The target is a Hikeshi-like N-terminal domain-containing protein from Pancrustacea.

Target sequence: MLGIIVSGRLVQTDFQQIYENQFLINVPDADNVNHIVIFLTGAIPFPEGTGGAVYFSWPDPSAPPNWQFLGYISNTKPSAIFKISSLKKNHEFENSNLSIFGVDKISHVAQIGISVEPLTKLLSNLLQLCLL

Starting minibinder sequence: NLSLEQLIALLKHYIIASFEDTGGDKREMLKYFREFAKRFGVSPEEYKRLLRVFDEVYRELASQ

In silico complex, binder last:
Amino acid sequence: MLGIIVSGRLVQTDFQQIYENQFLINVPDADNVNHIVIFLTGAIPFPEGTGGAVYFSWPDPSAPPNWQFLGYISNTKPSAIFKISSLKKNHEFENSNLSIFGVDKISHVAQIGISVEPLTKLLSNLLQLCLL
Amino acid sequence: NLSLEQLIALLKHYIIASFEDTGGDKREMLKYFREFAKRFGVSPEEYKRLLRVFDEVYRELASQ
Repeated sequence: MLGIIVSGRLVQTDFQQIYENQFLINVPDADNVNHIVIFLTGAIPFPEGTGGAVYFSWPDPSAPPNWQFLGYISNTKPSAIFKISSLKKNHEFENSNLSIFGVDKISHVAQIGISVEPLTKLLSNLLQLCLL
Repeated sequence: NLSLEQLIALLKHYIIASFEDTGGDKREMLKYFREFAKRFGVSPEEYKRLLRVFDEVYRELASQ
């Protein structure tokens, strides 16, 4: 149903279904990932009148996951590109402390979540965010 | 089972991402393009079409 492309990597289609309408995939070694492309594979469309809300989480071992809304895909917009490089700022402070005393190659696993929701809700939420 | 139109749209997104990531290195981007085409099992005709799309988008990005 769903796929992800990260530049320089094989296409991944192994989203894990968490709930009836929620899908998750991990993106390993995400420190050097600037963009992700989310797409429908064409095997299974979204149910009529629905689309996929796309969320991003950068890991913070000292806090619960913080899911950030990136945008959406749908049967009429079956692929989208999202820039994630600016969303990773919360963890650079810890790495800078470690670099004072040596090289530290900490590799993060980011998470991408997709929630299948009514298009009317997705579009309404986008309009509200633009007005704020 | 993507259509050619859907593959073209997906490729355009991929080219934008890879251009930033490689610093515009066309040779490196062409390696990833070949893996993209192989993964989706494109025909020789589709490959030629996608390669033209790659070159067109690359030229636009490189000219900016």

Nothing here rests on measurement, as all structures and effects on binding were predicted.

## Variant 1: Y32G

The predicted affinity conferred by Y32G about equalled that of the starting design. The mutation stripped an aromatic side chain from the binder's second helix. Neither sequence could be placed reliably on the target, so the tie said little about what position 32 needed. The starting design remained the incumbent.

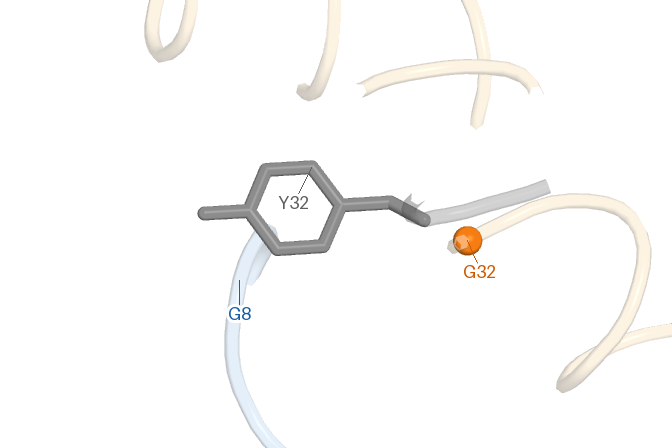
Y32G is shown near target Gly8, with the old side chain in gray, the new one in orange and the target's residues in blue. Throughout, dashed lines are the polar contacts of just the one model drawn; the text follows the consensus of the predictions, so the two can differ.

## Variant 2: S18N

The binder received S18N, and the predicted outcome for binding was essentially no change. A small hydroxyl on the first helix gave way to a larger amide. The binding mode remained uncertain, leaving no contacts to compare, and the mutation was not kept.

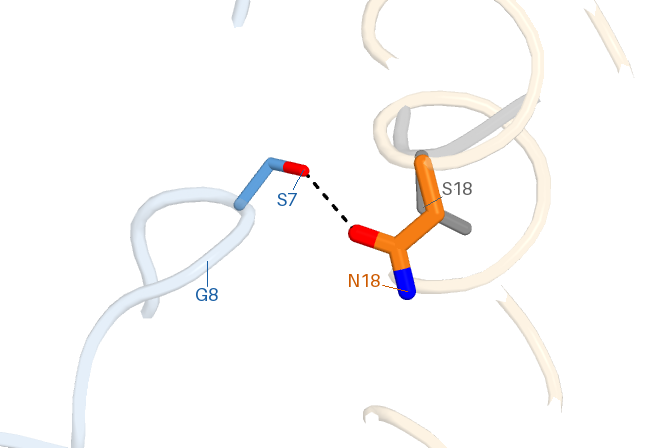
S18N is shown with target Ser7 and Gly8.

## Variant 3: Q6R

Due to Q6R, the modelled interaction was reinforced. With Gln6 the binder had lacked a well-defined position on the target; now it had one, with Arg6, early in the first helix, lying against Pro78 in a target loop. Arginine has a long aliphatic stem that can rest on a proline ring while its charged tip stays hydrated or finds a hydrogen-bond acceptor. That reach may have helped anchor this end of the helix. The variant became the incumbent.

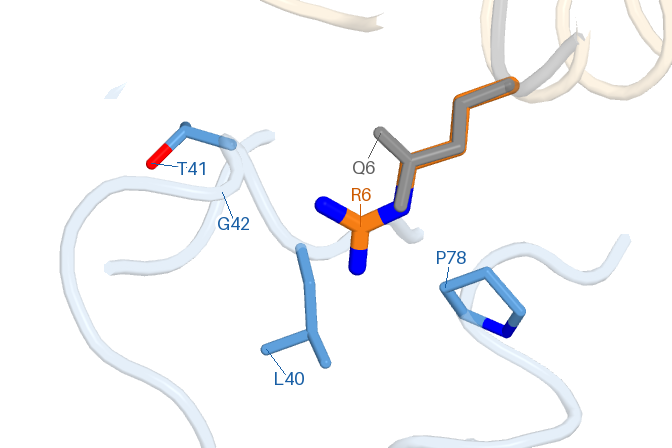
Q6R is shown with target Leu40, Thr41, Gly42 and Pro78.

## Variant 4: E20M

When E20M was made, predicted binding was comparable to the incumbent's. Glu20, on the first helix, had touched target Asn34 and His35, whereas the uncharged methionine reached only His35. Hydrogen bonds appeared from binder Asp21 to target His35 and from binder Arg39 to target Thr13. Meanwhile, binder Leu2, His13 and Tyr14 lost their respective contacts with target Phe39, Ala80 and Ser7. The gains and losses may have cancelled, and Glu20 was retained.

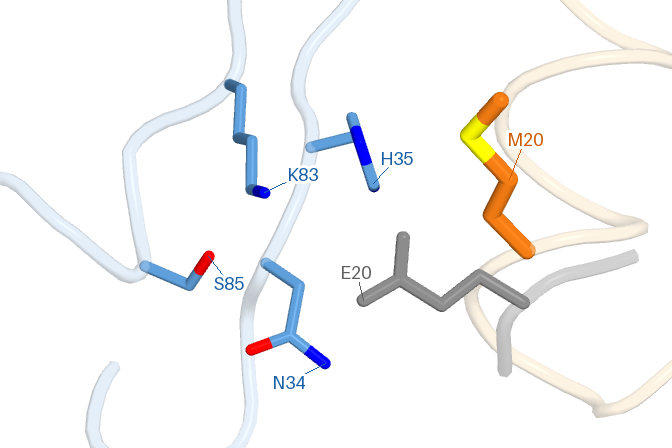
E20M is shown with target Asn34, His35, Lys83 and Ser85.

## Variant 5: E35M

With E35M, the binder was expected to bind more tightly. Glu35, on the second helix, had made no lasting contact with the target, but Met35 settled against target Arg9. A flexible, nonpolar side chain can lie along an arginine's stem without the cost of dehydrating a carboxylate. Binder Tyr32 also gained contact with target Ser7, and binder Phe36 with target Ile5, suggesting that the second helix was better seated as a whole. This variant took over as the incumbent.

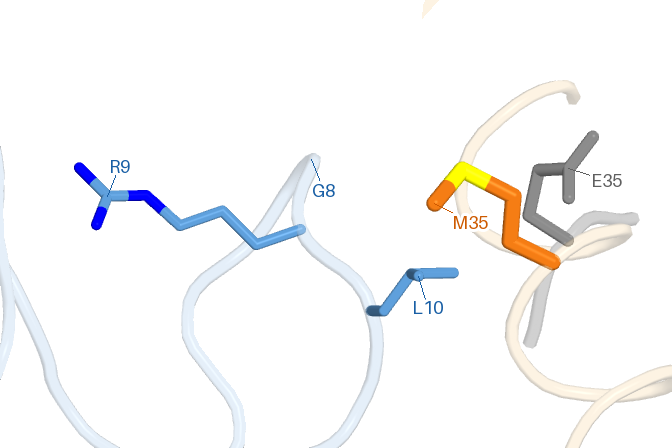
E35M is shown with target Gly8, Arg9 and Leu10.

## Variant 6: E20Y and Y32L

The predicted affinity conferred by E20Y and Y32L trailed far behind the incumbent's. Tyr20 kept the contact with target His35 but lost Asn34. On the second helix, Leu32 still met target Gly8 but no longer Ser7. Binder Tyr14 also came away from Ser7, although binder Asp21 now touched that serine and binder Ala17 reached target Ile81.

A bulky ring at position 20 or a wholly nonpolar side chain at position 32 may have suited these polar surroundings poorly. Their effects could not be separated, and both mutations were dropped.

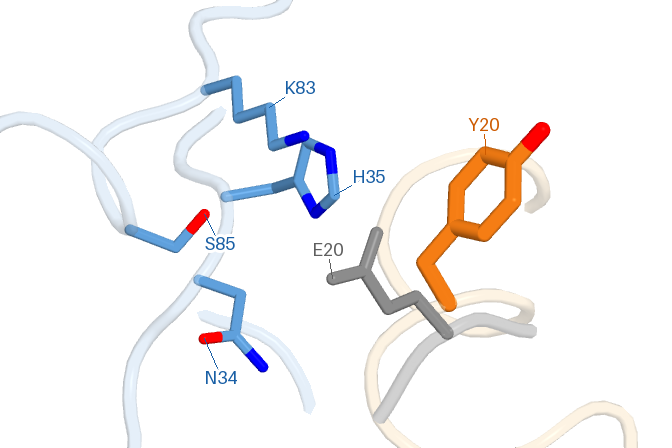
E20Y is shown with target Asn34, His35, Lys83 and Ser85.

## Variant 7: P44R

P44R was introduced into the binder, and predicted binding stayed about the same. Position 44 lay in the third helix, where neither proline nor arginine engaged the target consistently. The added positive charge apparently had no partner across the interface. The incumbent was unchanged.

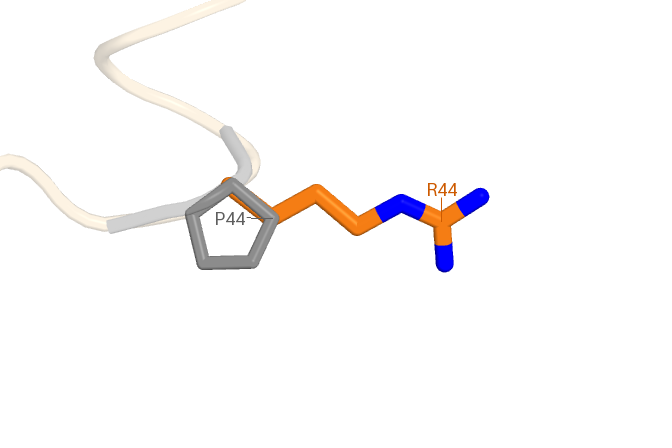
P44R is shown with no target residue close enough to be drawn.

## Variant 8: L10Y

Due to L10Y, the modelled interaction was severely undermined. Binder Leu10, on the first helix, had rested on Ile5 and Phe39, hydrophobic residues of the target's strands. With tyrosine there, the binder could no longer be placed with confidence. The longer, rigid ring probably did not fit between the helix and the strands, and its hydroxyl may have been hard to satisfy in a nonpolar site. The mutation was discarded.

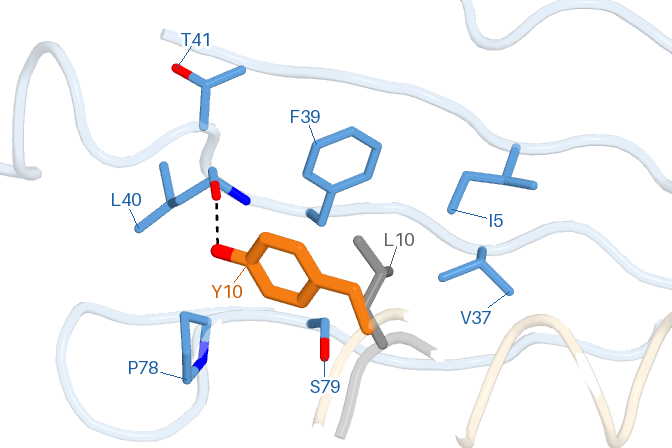
L10Y is shown with target Ile5, Val37, Phe39, Leu40, Thr41, Pro78 and Ser79.

## Variant 9: S18G

When S18G was made, predicted binding was much poorer. Binder Ser18 had only grazed target Ser7, yet its replacement left the complex without a dependable arrangement. So slight a contact hardly explained the size of the loss. Glycine favors helices less than serine does and may have loosened the first helix, besides removing a hydroxyl near the target loop. Ser18 stayed.

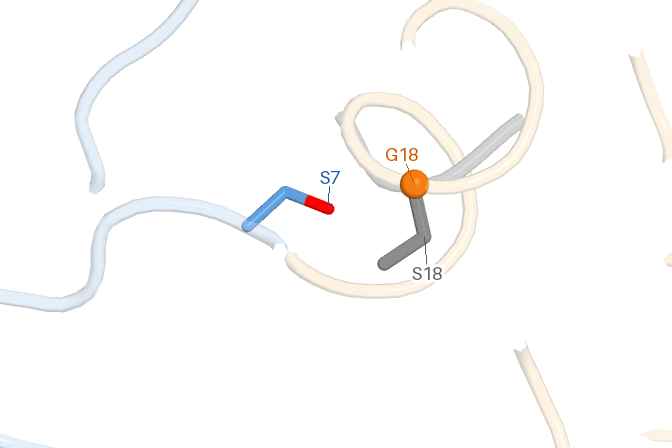
S18G is shown with target Ser7.

## Variant 10: A17H and S18N

With A17H and S18N, the binder was expected to bind far less tightly. On the first helix, Ala17 had sat against target His35 and Ser18 had brushed target Ser7. Both replacements were larger, and the binding mode became uncertain, plausibly through crowding. S18N alone had made little difference earlier, but in a design that already lacked a settled position, so that result could not pin the loss on A17H. Neither mutation was carried forward.

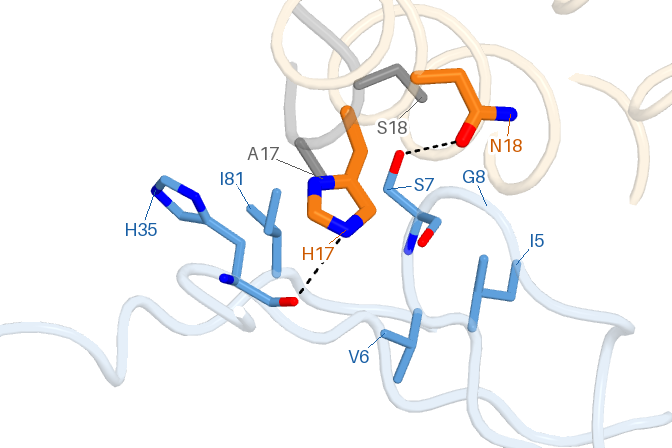
A17H and S18N are shown with target Ile5, Val6, Ser7, Gly8, His35 and Ile81.

## Variant 11: R39S

The predicted affinity conferred by R39S exceeded that of the incumbent. Binder Arg39, on the second helix, had leaned on target Val11. Serine preserved that contact and added a hydrogen bond to the valine's backbone, while binder Met35 gained contact with target Leu10. The short side chain probably let the helix approach the loop closely, with its hydroxyl well placed to meet the main chain. This variant became the new incumbent.

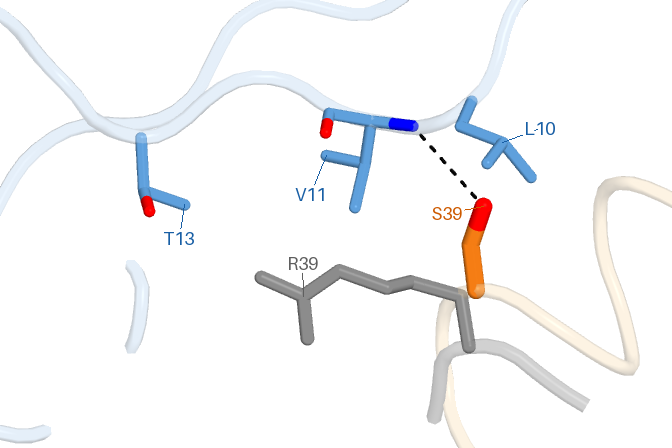
R39S is shown with target Leu10, Val11 and Thr13.

## Variant 12: R6S and D21E

The binder was given R6S and D21E, and the predicted outcome for binding was a steep decline. In the incumbent, Arg6 touched target Pro78 and hydrogen-bonded to the backbone of target Leu40; Ser6 held on to neither. Farther along the first helix, Asp21 had hydrogen-bonded to target Ser7 and Asn34. The longer Glu21 merely touched Asn34 and bonded to the backbone of target His35 instead.

Binder Glu20 left Asn34, gaining a hydrogen bond to His35 and a salt bridge with target Lys83, but these evidently did not compensate. Either mutation could have driven the loss, and both were rejected.

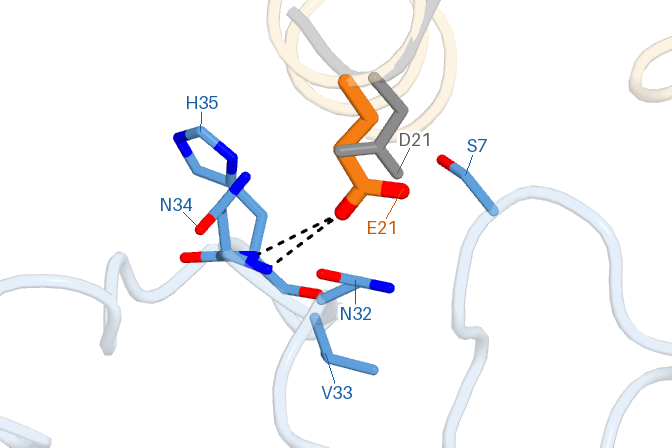
D21E is shown with target Ser7, Asn32, Val33, Asn34 and His35.

## Variant 13: Y14H and I16Q

Under Y14H and I16Q, the modelled interaction was largely undisturbed in strength. Both lay on the first helix. Tyr14 had contacted target Ile5 and Ser7 and hydrogen-bonded to the backbone of Gly8, while the shorter His14 retained only Ile5. Ile16 had covered target Ile81, which the polar Gln16 did not steadily reach.

Elsewhere, binder Glu20 traded its contact with target Asn34 for a hydrogen bond to His35, binder Lys38 met target Leu10, and binder Met35 lost target Gly8. The new contacts may have offset the losses, though they did not clearly account for the tie. The incumbent stood.

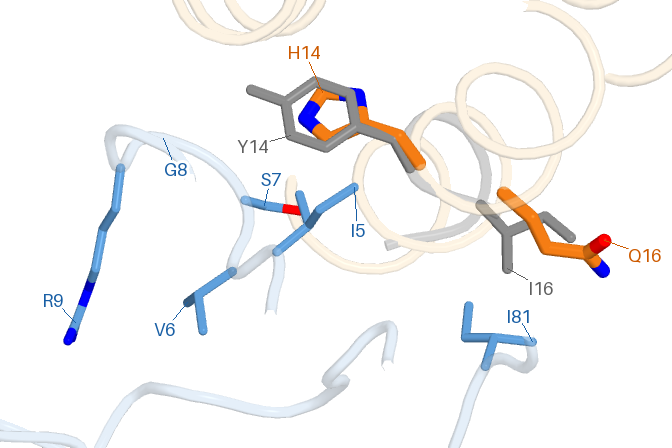
Y14H and I16Q are shown with target Ile5, Val6, Ser7, Gly8, Arg9 and Ile81.

## Variant 14: D21Y

When D21Y was made, predicted binding was far weaker. Binder Asp21's hydrogen bonds to target Ser7 and Asn34 gave way to simple contact between the tyrosine and Ser7. The disruption spread along that target loop: binder Tyr14 lost its bond to the Gly8 backbone, binder Tyr32 lost Ser7, and binder Met35 lost Gly8. Consistent with the variant containing D21E, this suggested that the site suited a short hydrogen-bond acceptor. Asp21 was kept.

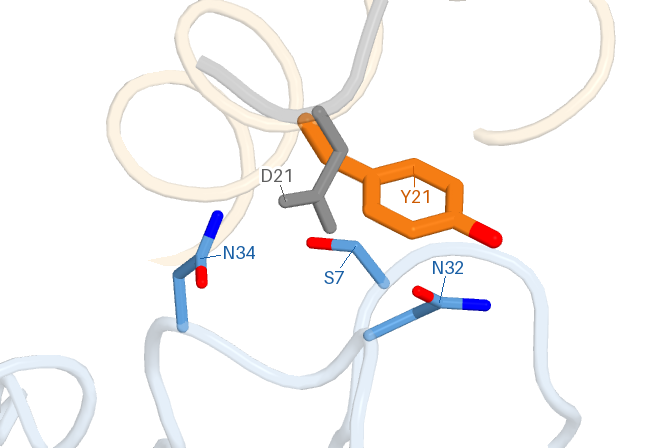
D21Y is shown with target Ser7, Asn32 and Asn34.

## Variant 15: Y32I

With Y32I, the binder was expected to bind less tightly. Like leucine before it, Ile32 touched target Gly8 but gave up the tyrosine's contact with Ser7. Binder Ile16 also lost target Ile81, and binder Glu20 left target Asn34 while forming a salt bridge with Lys83. A branched hydrocarbon could offer no polar partner to the serine, which may explain the decline. The mutation was not adopted.

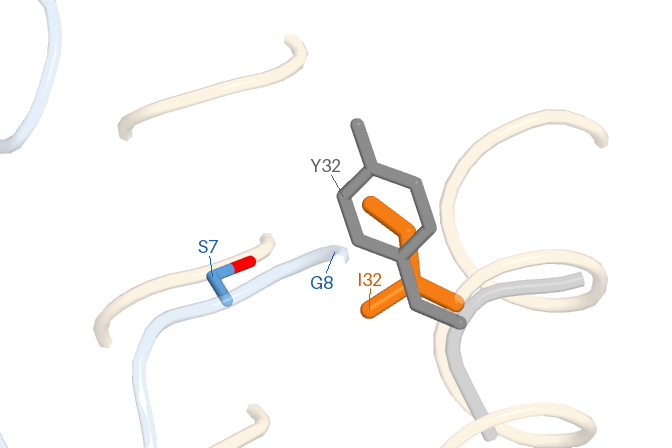
Y32I is shown with target Ser7 and Gly8.

## Variant 16: L10V and Y32N

The predicted affinity conferred by L10V and Y32N far exceeded the incumbent's. Binder Leu10 had been touching target Phe39 and Ser79, and the smaller Val10 kept only Phe39. Asn32 maintained the contact with target Gly8 and formed a hydrogen bond to Ser7, which tyrosine had only touched.

Binder Ser18 also bonded to Ser7, and binder Tyr14 reached target Val6. Binder Glu20 exchanged target Asn34 for a hydrogen bond to His35, and binder Met35 lost target Gly8. The smaller side chains may have allowed a closer fit and a better polar network around Ser7, but neither mutation was tested alone. Both were kept.

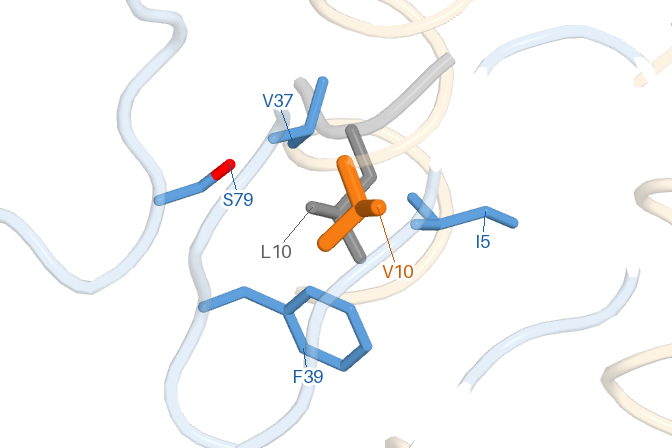
L10V is shown with target Ile5, Val37, Phe39 and Ser79.

## The final design

Variant 16 was the best overall, carrying Q6R, L10V, Y32N, E35M and R39S. It had a confidently modelled interface and was predicted to bind far better than the starting design.

Final sequence: NLSLERLIAVLKHYIIASFEDTGGDKREMLKNFRMFAKSFGVSPEEYKRLLRVFDEVYRELASQ

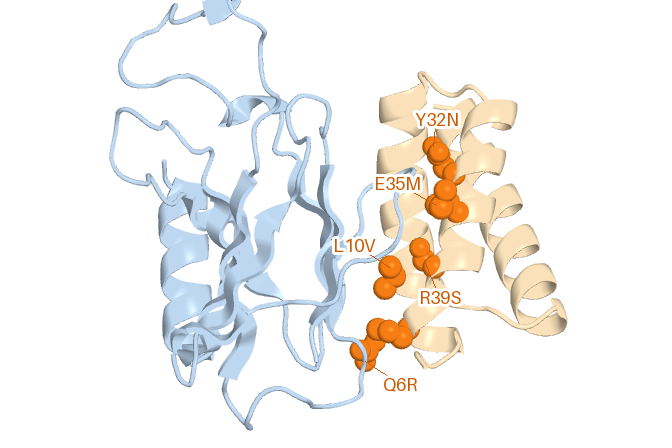
The whole final complex is shown with the target in pale blue, the binder in pale orange and the side chains that differ from the start as orange spheres.

## What the predictions favored

The predictions favored nonpolar cover for the target's strands. Binder Leu2, Val10 and Phe40 gathered around target Phe39, and binder Tyr14, Phe36 and Phe40 met target Ile5. Binder His13 spanned target Val37, Ala80 and Ile81 and hydrogen-bonded to Ser79. Position 10 suited a modest aliphatic side chain, while positions 14 and 16 tolerated a joint change to histidine and glutamine.

Around target Ser7 and Asn34, the models preferred short polar groups: binder Ser18 and Asn32 bonded to the former, and Asp21 to the latter. Nearby, binder Ala17 and Glu20 met target His35. At the edges, the favored choices were a long arginine at binder position 6 for target Pro78 and the Leu40 backbone, methionine at 35 for target Arg9 and Leu10, and a small serine at 39 for the target Val11 backbone.

The predictions argued against tyrosine at binder positions 10 and 21, glycine at 18 and isoleucine at 32. They also disfavored the pairs E20Y with Y32L, A17H with S18N, and R6S with D21E, without showing which member of each did the harm.